The target was a type II toxin-antitoxin system toxin of the bacterial RelE/ParE family, possibly a single domain of it, and the binder was a nanobody. Every structure and outcome here came from computation, with nothing measured.

Target sequence: MNDYNVVLSQEAEADLQDYIDYIMSTYKYKAPLTALRHYEDIFNILRTLNNMPESYSIQTGTSFLRFGANVRRINYKKMAIIYTVHGGIVYIHRIIAANLIKNL

Starting nanobody: QVQLQESGGGLVQPGGSLRLSCAASGFDISYYFMYWVRQAPEKGLEWVSTIGFGGFIIYYKDSVKGRFTVSRDNAKNTLYLQMNSLKPEDAAQYYCARRKPGSLDFGYRGQGTQVTVSS

Residues are numbered sequentially along each chain, not by an antibody scheme. The nanobody sat mainly against the target's helices. In CDR1, Tyr31, Tyr32 and Phe33 gathered around target Gln17, and Tyr35 hydrogen-bonded to target Glu13. In CDR2, Phe53, Phe56 and Ile57 surrounded target Tyr39, while Tyr59 hydrogen-bonded to the backbone of target Leu8. CDR3 added a salt bridge from Arg99 to target Glu13 and laid Leu104 against target Gln10 and Glu11.

## Trial 1: F53Y, F56L, I57W, L104D

Binder Phe53, Phe56 and Ile57 had shared target Tyr39, and binder Leu104 had touched target Gln10 and Glu11. When it came to these four mutations, predicted binding got far worse than the start. The variant could not be placed reliably, so its contacts offered no explanation.

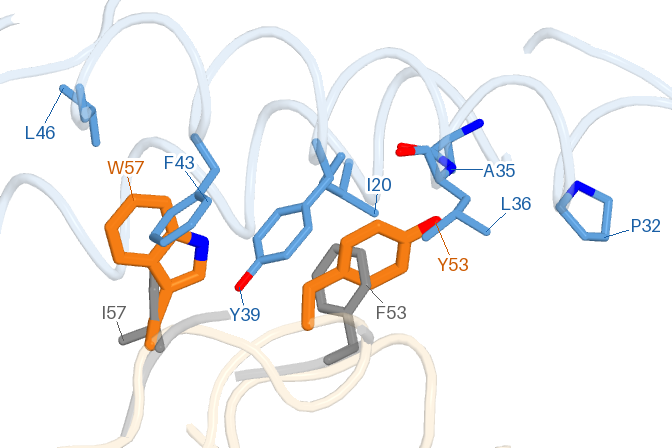
I57W and F53Y laid onto the starting pose, with old side chains gray, new ones orange, and target residues including Ile20, Tyr39 and Phe43 blue. The close-ups each come from a single predicted structure, whose polar contacts are dashed; the text counts only contacts that most of the models share.

## Trial 2: G54A

Binder Gly54 had made no lasting contact. G54A made predicted binding essentially no different, and the start remained the running best. The added methyl group rested on target Tyr39, apparently fitting without contributing much.

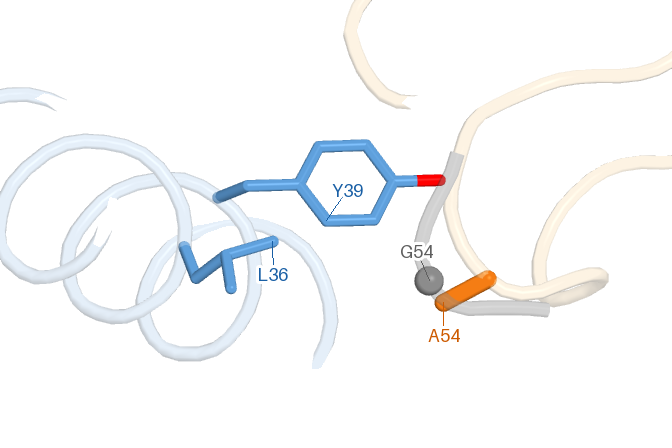
G54A beside target Leu36 and Tyr39.

## Trial 3: L104G

This mutation removed the binder side chain lying against target Gln10 and Glu11. Its effect on predicted binding was strongly negative, and no dependable pose emerged. Lost packing or a floppier CDR3 could have been responsible, and losing this leucine may also have hurt in trial 1.

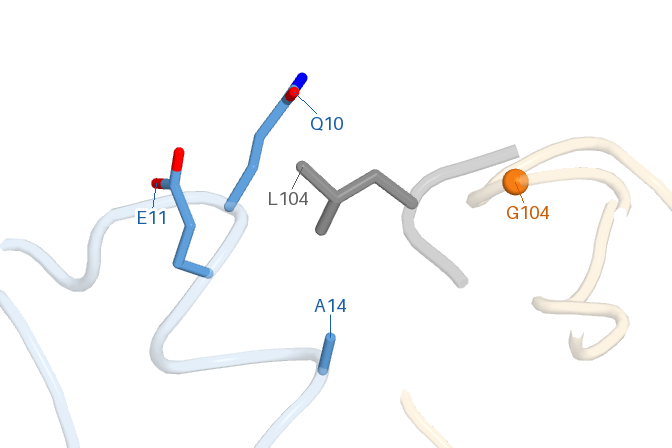
L104G near target Gln10, Glu11 and Ala14.

## Trial 4: I29F, Y32H, F53M, G54A

Binder Tyr32 had touched target Gln17, and Phe53 had touched target Ile20 and Tyr39; Ile29 and Gly54 had no steady partners. With these mutations, predicted binding got better, and all four entered the running best.

His32 kept the old contact, and Phe29 made none. Met53 kept its predecessor's contacts and also reached target Leu36, which Ala54 grazed. Flexible methionine may have fitted this hydrophobic patch better than a rigid ring, though no mutation could be credited individually.

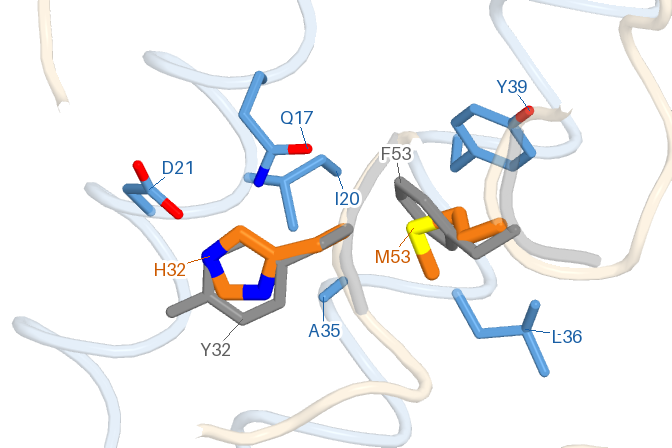
F53M and Y32H with target Gln17, Ile20, Leu36 and Tyr39.

## Trial 5: Y35K, I57L

Binder Tyr35 had hydrogen-bonded to target Glu13, and Ile57 had lain against target Tyr39 and Phe43. The pair made modelled binding stronger and was carried forward.

Lys35 formed a salt bridge to target Glu13 while binder Arg99 lost its own, and binder Tyr59 lost its hydrogen bond to target Leu8. Leu57 kept both aromatic partners. Either the new charge pairing or leucine's different branching could have helped.

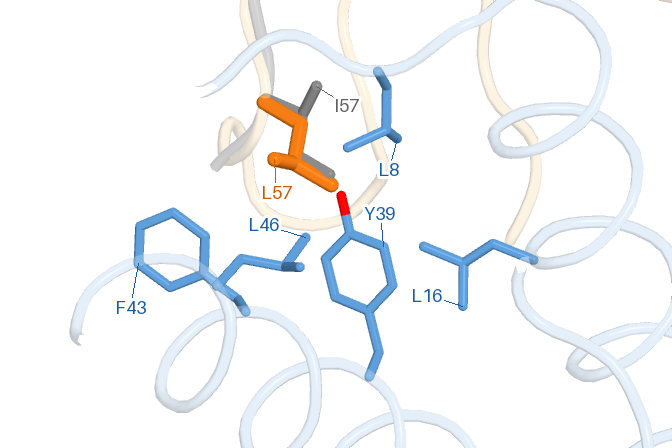
I57L among target Leu8, Leu16, Tyr39, Phe43 and Leu46.

## Trial 6: M53Q

Binder Met53 had nestled against target Ile20, Leu36 and Tyr39. The effect of M53Q on predicted binding was negative. Gln53 touched target Tyr39 and Phe43 but gave up both aliphatic partners and the backbone hydrogen bond to Tyr39, and binder Tyr31 shifted its contacts. A polar amide probably suited this greasy patch poorly, despite its similar length.

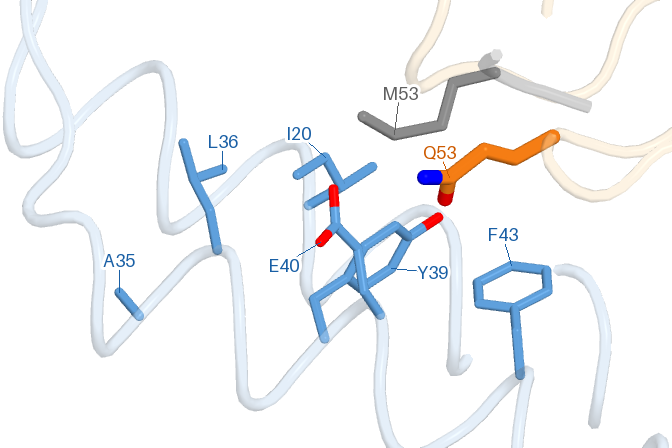
M53Q with target Ile20, Leu36, Tyr39 and Phe43.

## Trial 7: T50Y

Binder Thr50 had only brushed target Glu13. When it came to T50Y, computed binding got far worse. Tyr50 gained a hydrogen bond to the backbone of target Leu8, so the contacts did not explain the drop. Crowding by the larger ring was one possibility.

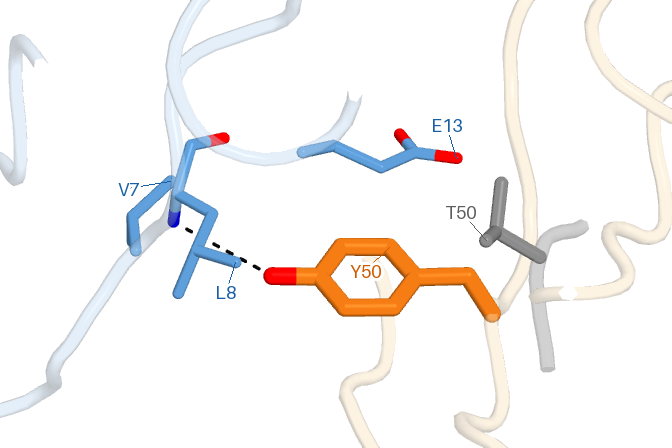
T50Y near target Val7, Leu8 and Glu13.

## Trial 8: H32Y, K35Y, M53F, L57I

Four binder positions returned to their starting residues. His32 had touched target Gln17, Lys35 had paired with target Glu13, and Met53 and Leu57 had flanked target Tyr39. The reversions made predicted binding far weaker.

Phe53 missed target Leu36, Ile57 missed target Phe43, and a hydrogen bond from Tyr35 replaced the salt bridge. Binder Phe33 also lost target Gln17 and Tyr39, suggesting a generally looser fit.

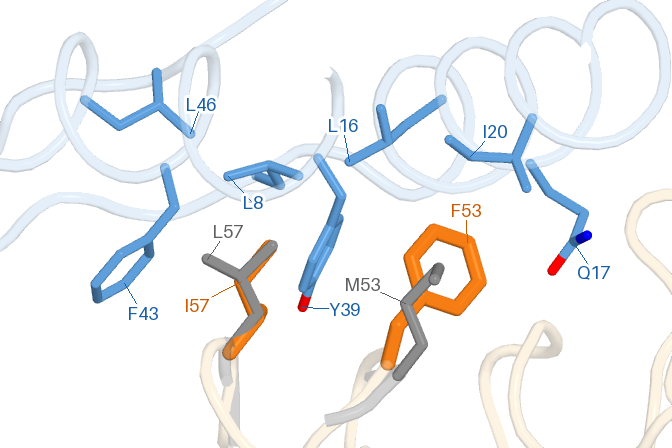
M53F and L57I with target Ile20, Tyr39 and Phe43.

## Trial 9: M53T

Threonine replaced the binder methionine spanning target Ile20, Leu36 and Tyr39. The effect on modelled binding was negative. Thr53 touched only target Phe43, and binder Tyr31 rearranged as it had with glutamine, losing its backbone hydrogen bond to target Gln17. Both results suggested that position 53 needed nonpolar reach.

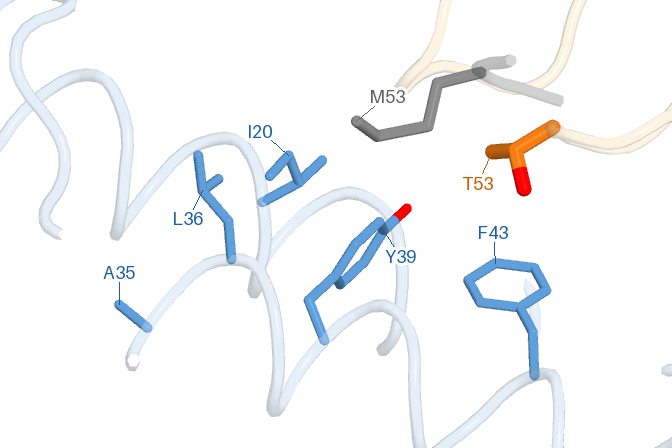
M53T with target Ile20, Leu36, Tyr39 and Phe43.

## Trial 10: K35Y

Binder Lys35 had formed a salt bridge with target Glu13. With K35Y, predicted binding stayed about where it was, and lysine was retained. Tyr35 hydrogen-bonded to that glutamate, while binder Arg99 switched from target Asp18 to Glu13, plausibly compensating. This pointed to I57L as the likelier source of the gain in trial 5.

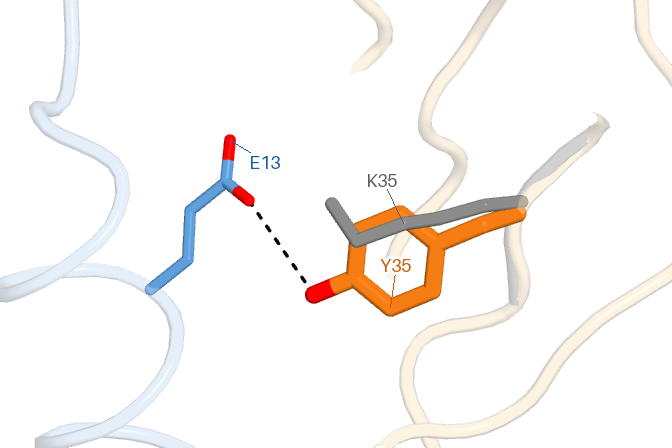
K35Y beside target Glu13.

## Trial 11: L57F

Binder Leu57 had rested on target Tyr39 and Phe43. L57F made no appreciable difference to predicted binding, so leucine stayed. Phe57 additionally reached target Leu8, Leu16 and Leu46. The pocket seemed to have room for a ring, but broader contact brought no clear benefit.

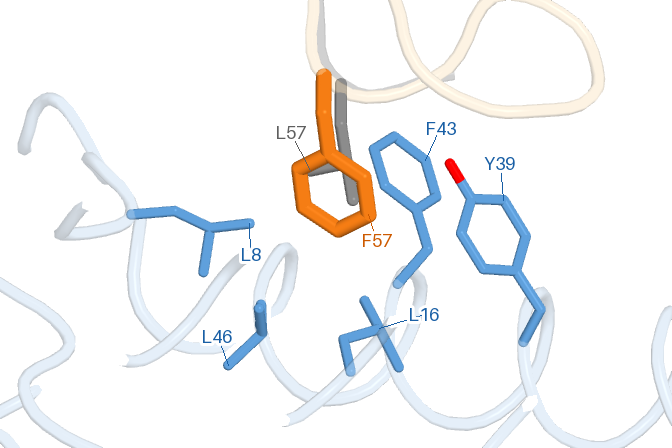
L57F among target Leu8, Leu16, Tyr39, Phe43 and Leu46.

## Trial 12: Y31N, A54V

Binder Tyr31 had covered target Met24, Pro32 and Ala35, while Ala54 had grazed target Leu36. The pair's effect on computed binding was strongly negative.

Asn31 kept the backbone hydrogen bond to target Gln17 but none of the ring's packing, and Val54 pressed on target Leu36 and Tyr39. Lost aromatic cover was a plausible cause, although crowding by valine could not be excluded.

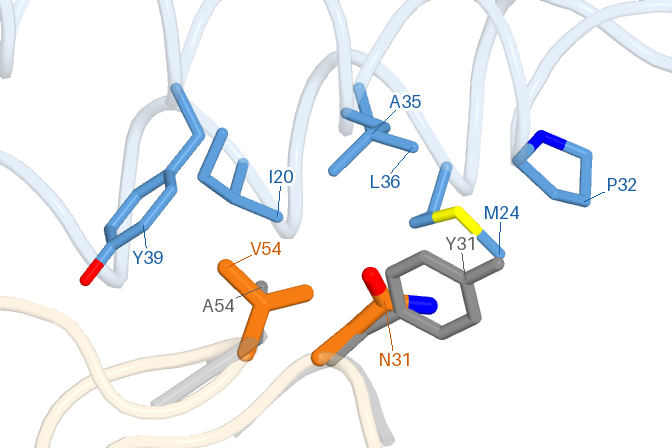
Y31N and A54V with target Met24, Pro32, Ala35, Leu36 and Tyr39.

## Trial 13: M53F, L57I

Binder Met53 had touched target Ile20, Leu36 and Tyr39, and Leu57 had touched target Tyr39 and Phe43. When it came to this pair, predicted binding got worse. Phe53 lacked the contact with target Leu36, Ile57 added target Leu8, and binder Phe56 lost its backbone hydrogen bond to target Tyr39. Both replacements were hydrophobic, so shape probably mattered.

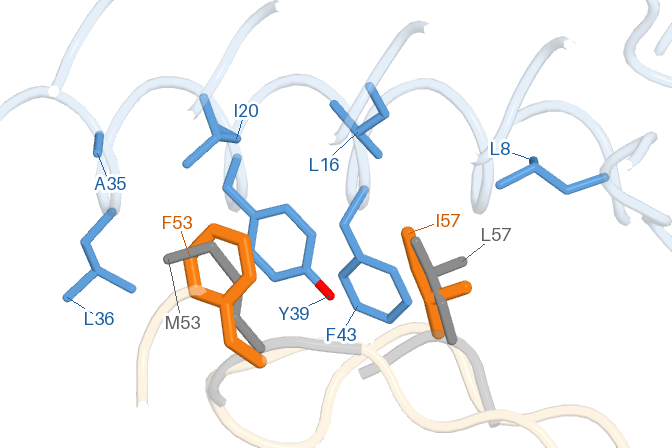
L57I and M53F with target Leu8, Ile20, Leu36, Tyr39 and Phe43.

## Trial 14: F56G, R99G

Binder Phe56 had lain across target Tyr39, Glu40 and Phe43, while Arg99 had touched target Ala14 and paired with target Asp18. The two glycines made modelled binding far weaker. Gly56 only skimmed the target's aromatic rings, and Gly99 held no contact. Lost packing, the missing salt bridge and added flexibility could all have contributed.

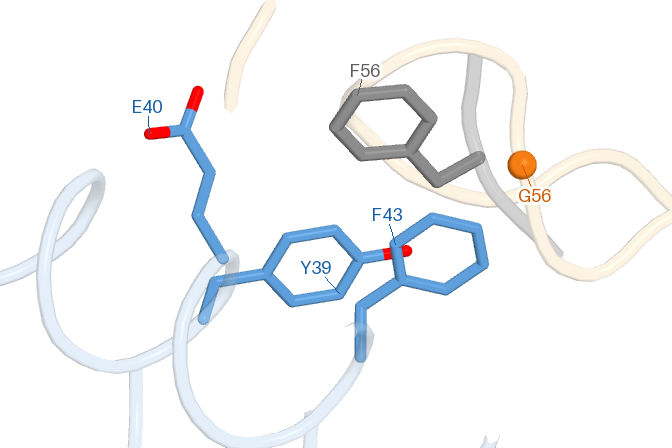
F56G beside target Tyr39, Glu40 and Phe43.

## Trial 15: H32Y, M53F

Binder His32 had touched target Gln17, and Met53 had spanned target Ile20, Leu36 and Tyr39. The effect of these mutations on predicted binding was negative. Tyr32 gained a hydrogen bond to target Asp21, but Phe53 again missed target Leu36, and binder Phe33 lost target Tyr39. Poorer packing may have outweighed the new bond.

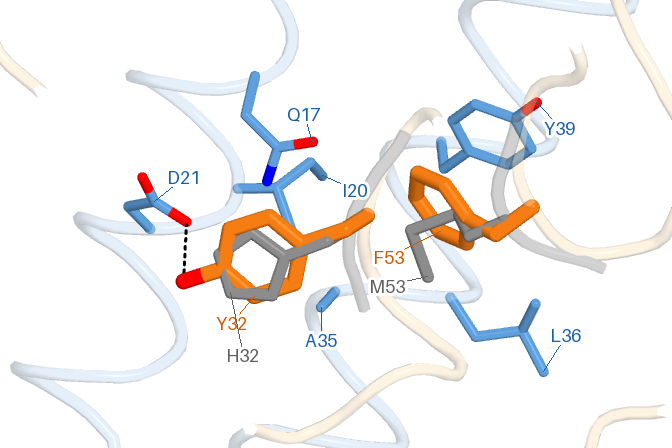
M53F and H32Y with target Gln17, Asp21, Leu36 and Tyr39.

## Trial 16: F56N

Binder Phe56 had contacted target Tyr39, Glu40 and Phe43, with a backbone hydrogen bond to Tyr39. With F56N, predicted binding got better, and the variant became the running best.

Asn56 hydrogen-bonded to target Tyr39 and still touched both rings. Binder Ala54 now reached target Tyr39, and Phe33 reached target Leu8. A smaller polar residue may have let its neighbours settle closer.

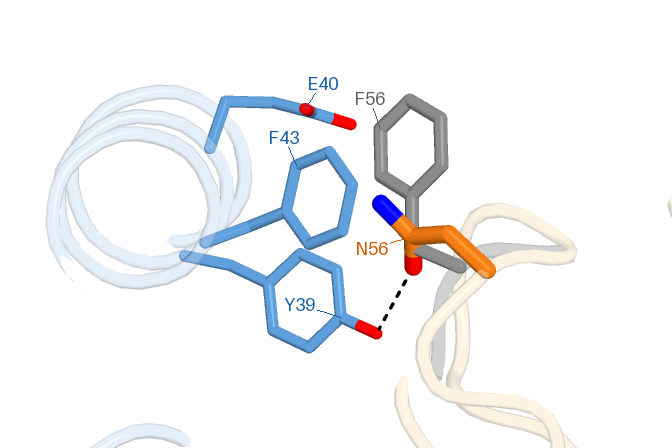
F56N beside target Tyr39, Glu40 and Phe43.

## Trial 17: H32Y, K35Y, M53F, N56L

Binder His32 had touched target Gln17, Lys35 had paired with target Glu13, and Met53 and Asn56 had both engaged target Tyr39. The four mutations made predicted binding far weaker.

Leu56 kept the aromatic contacts, with a backbone hydrogen bond to target Tyr39. However, binder Phe33 lost target Leu8 and Gln17, and Ala54 lost target Tyr39. The closer fit seemed undone, though no single mutation could be blamed.

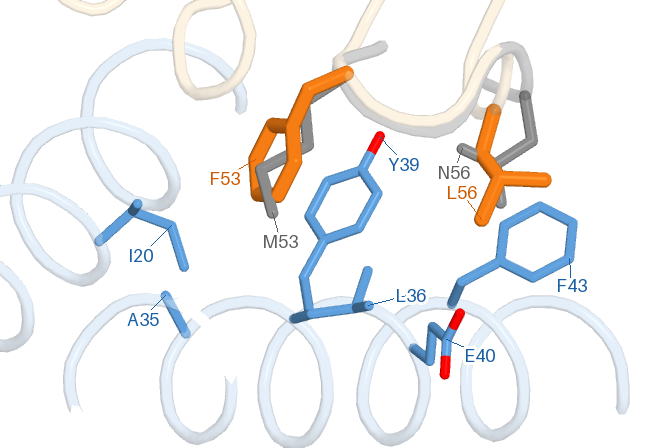
M53F and N56L with target Ile20, Leu36, Tyr39 and Phe43.

## The final design and what the target favored

The overall best came from trial 16 and carried I29F, Y32H, Y35K, F53M, G54A, F56N and I57L. It was predicted to bind far better than the start, with a confidently modelled interface.

Final sequence: QVQLQESGGGLVQPGGSLRLSCAASGFDFSYHFMKWVRQAPEKGLEWVSTIGMAGNLIYYKDSVKGRFTVSRDNAKNTLYLQMNSLKPEDAAQYYCARRKPGSLDFGYRGQGTQVTVSS

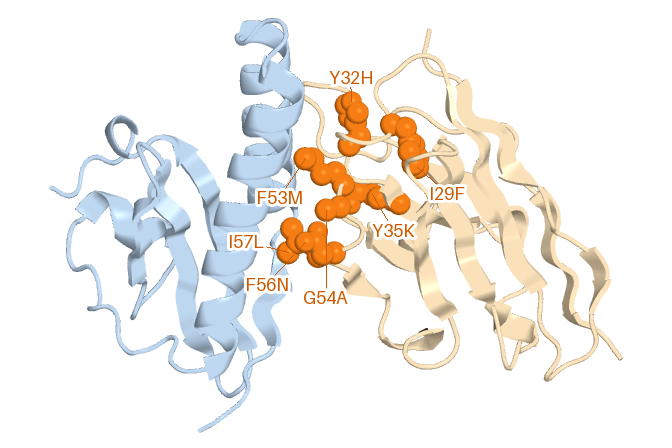
The final complex, with the target pale blue, the binder pale orange, and side chains that differ from the start as orange spheres.

The predictions favored a CDR2 fitted closely around target Tyr39. That meant a long, flexible, nonpolar methionine at binder position 53, a small residue at 54, a hydrogen-bonding asparagine at 56, and leucine or phenylalanine at 57.

In CDR1, the favored design kept aromatic Tyr31 over target Met24 and Pro32, with Phe33 spanning the middle of the site. Binder His32 and Phe29 were never tested alone. Lysine and tyrosine at 35 served about equally, with target Glu13 finding a positive partner either way. In CDR3, the predictions favored keeping Leu104 and, less certainly, Arg99.

They disfavored glutamine or threonine at binder position 53, tyrosine at 50 and glycine at 104, along with combinations that restored Phe53, shrank Tyr31 while enlarging Ala54, or stripped both 56 and 99 to glycine. An extra contact or hydrogen bond was not enough by itself to improve predicted binding.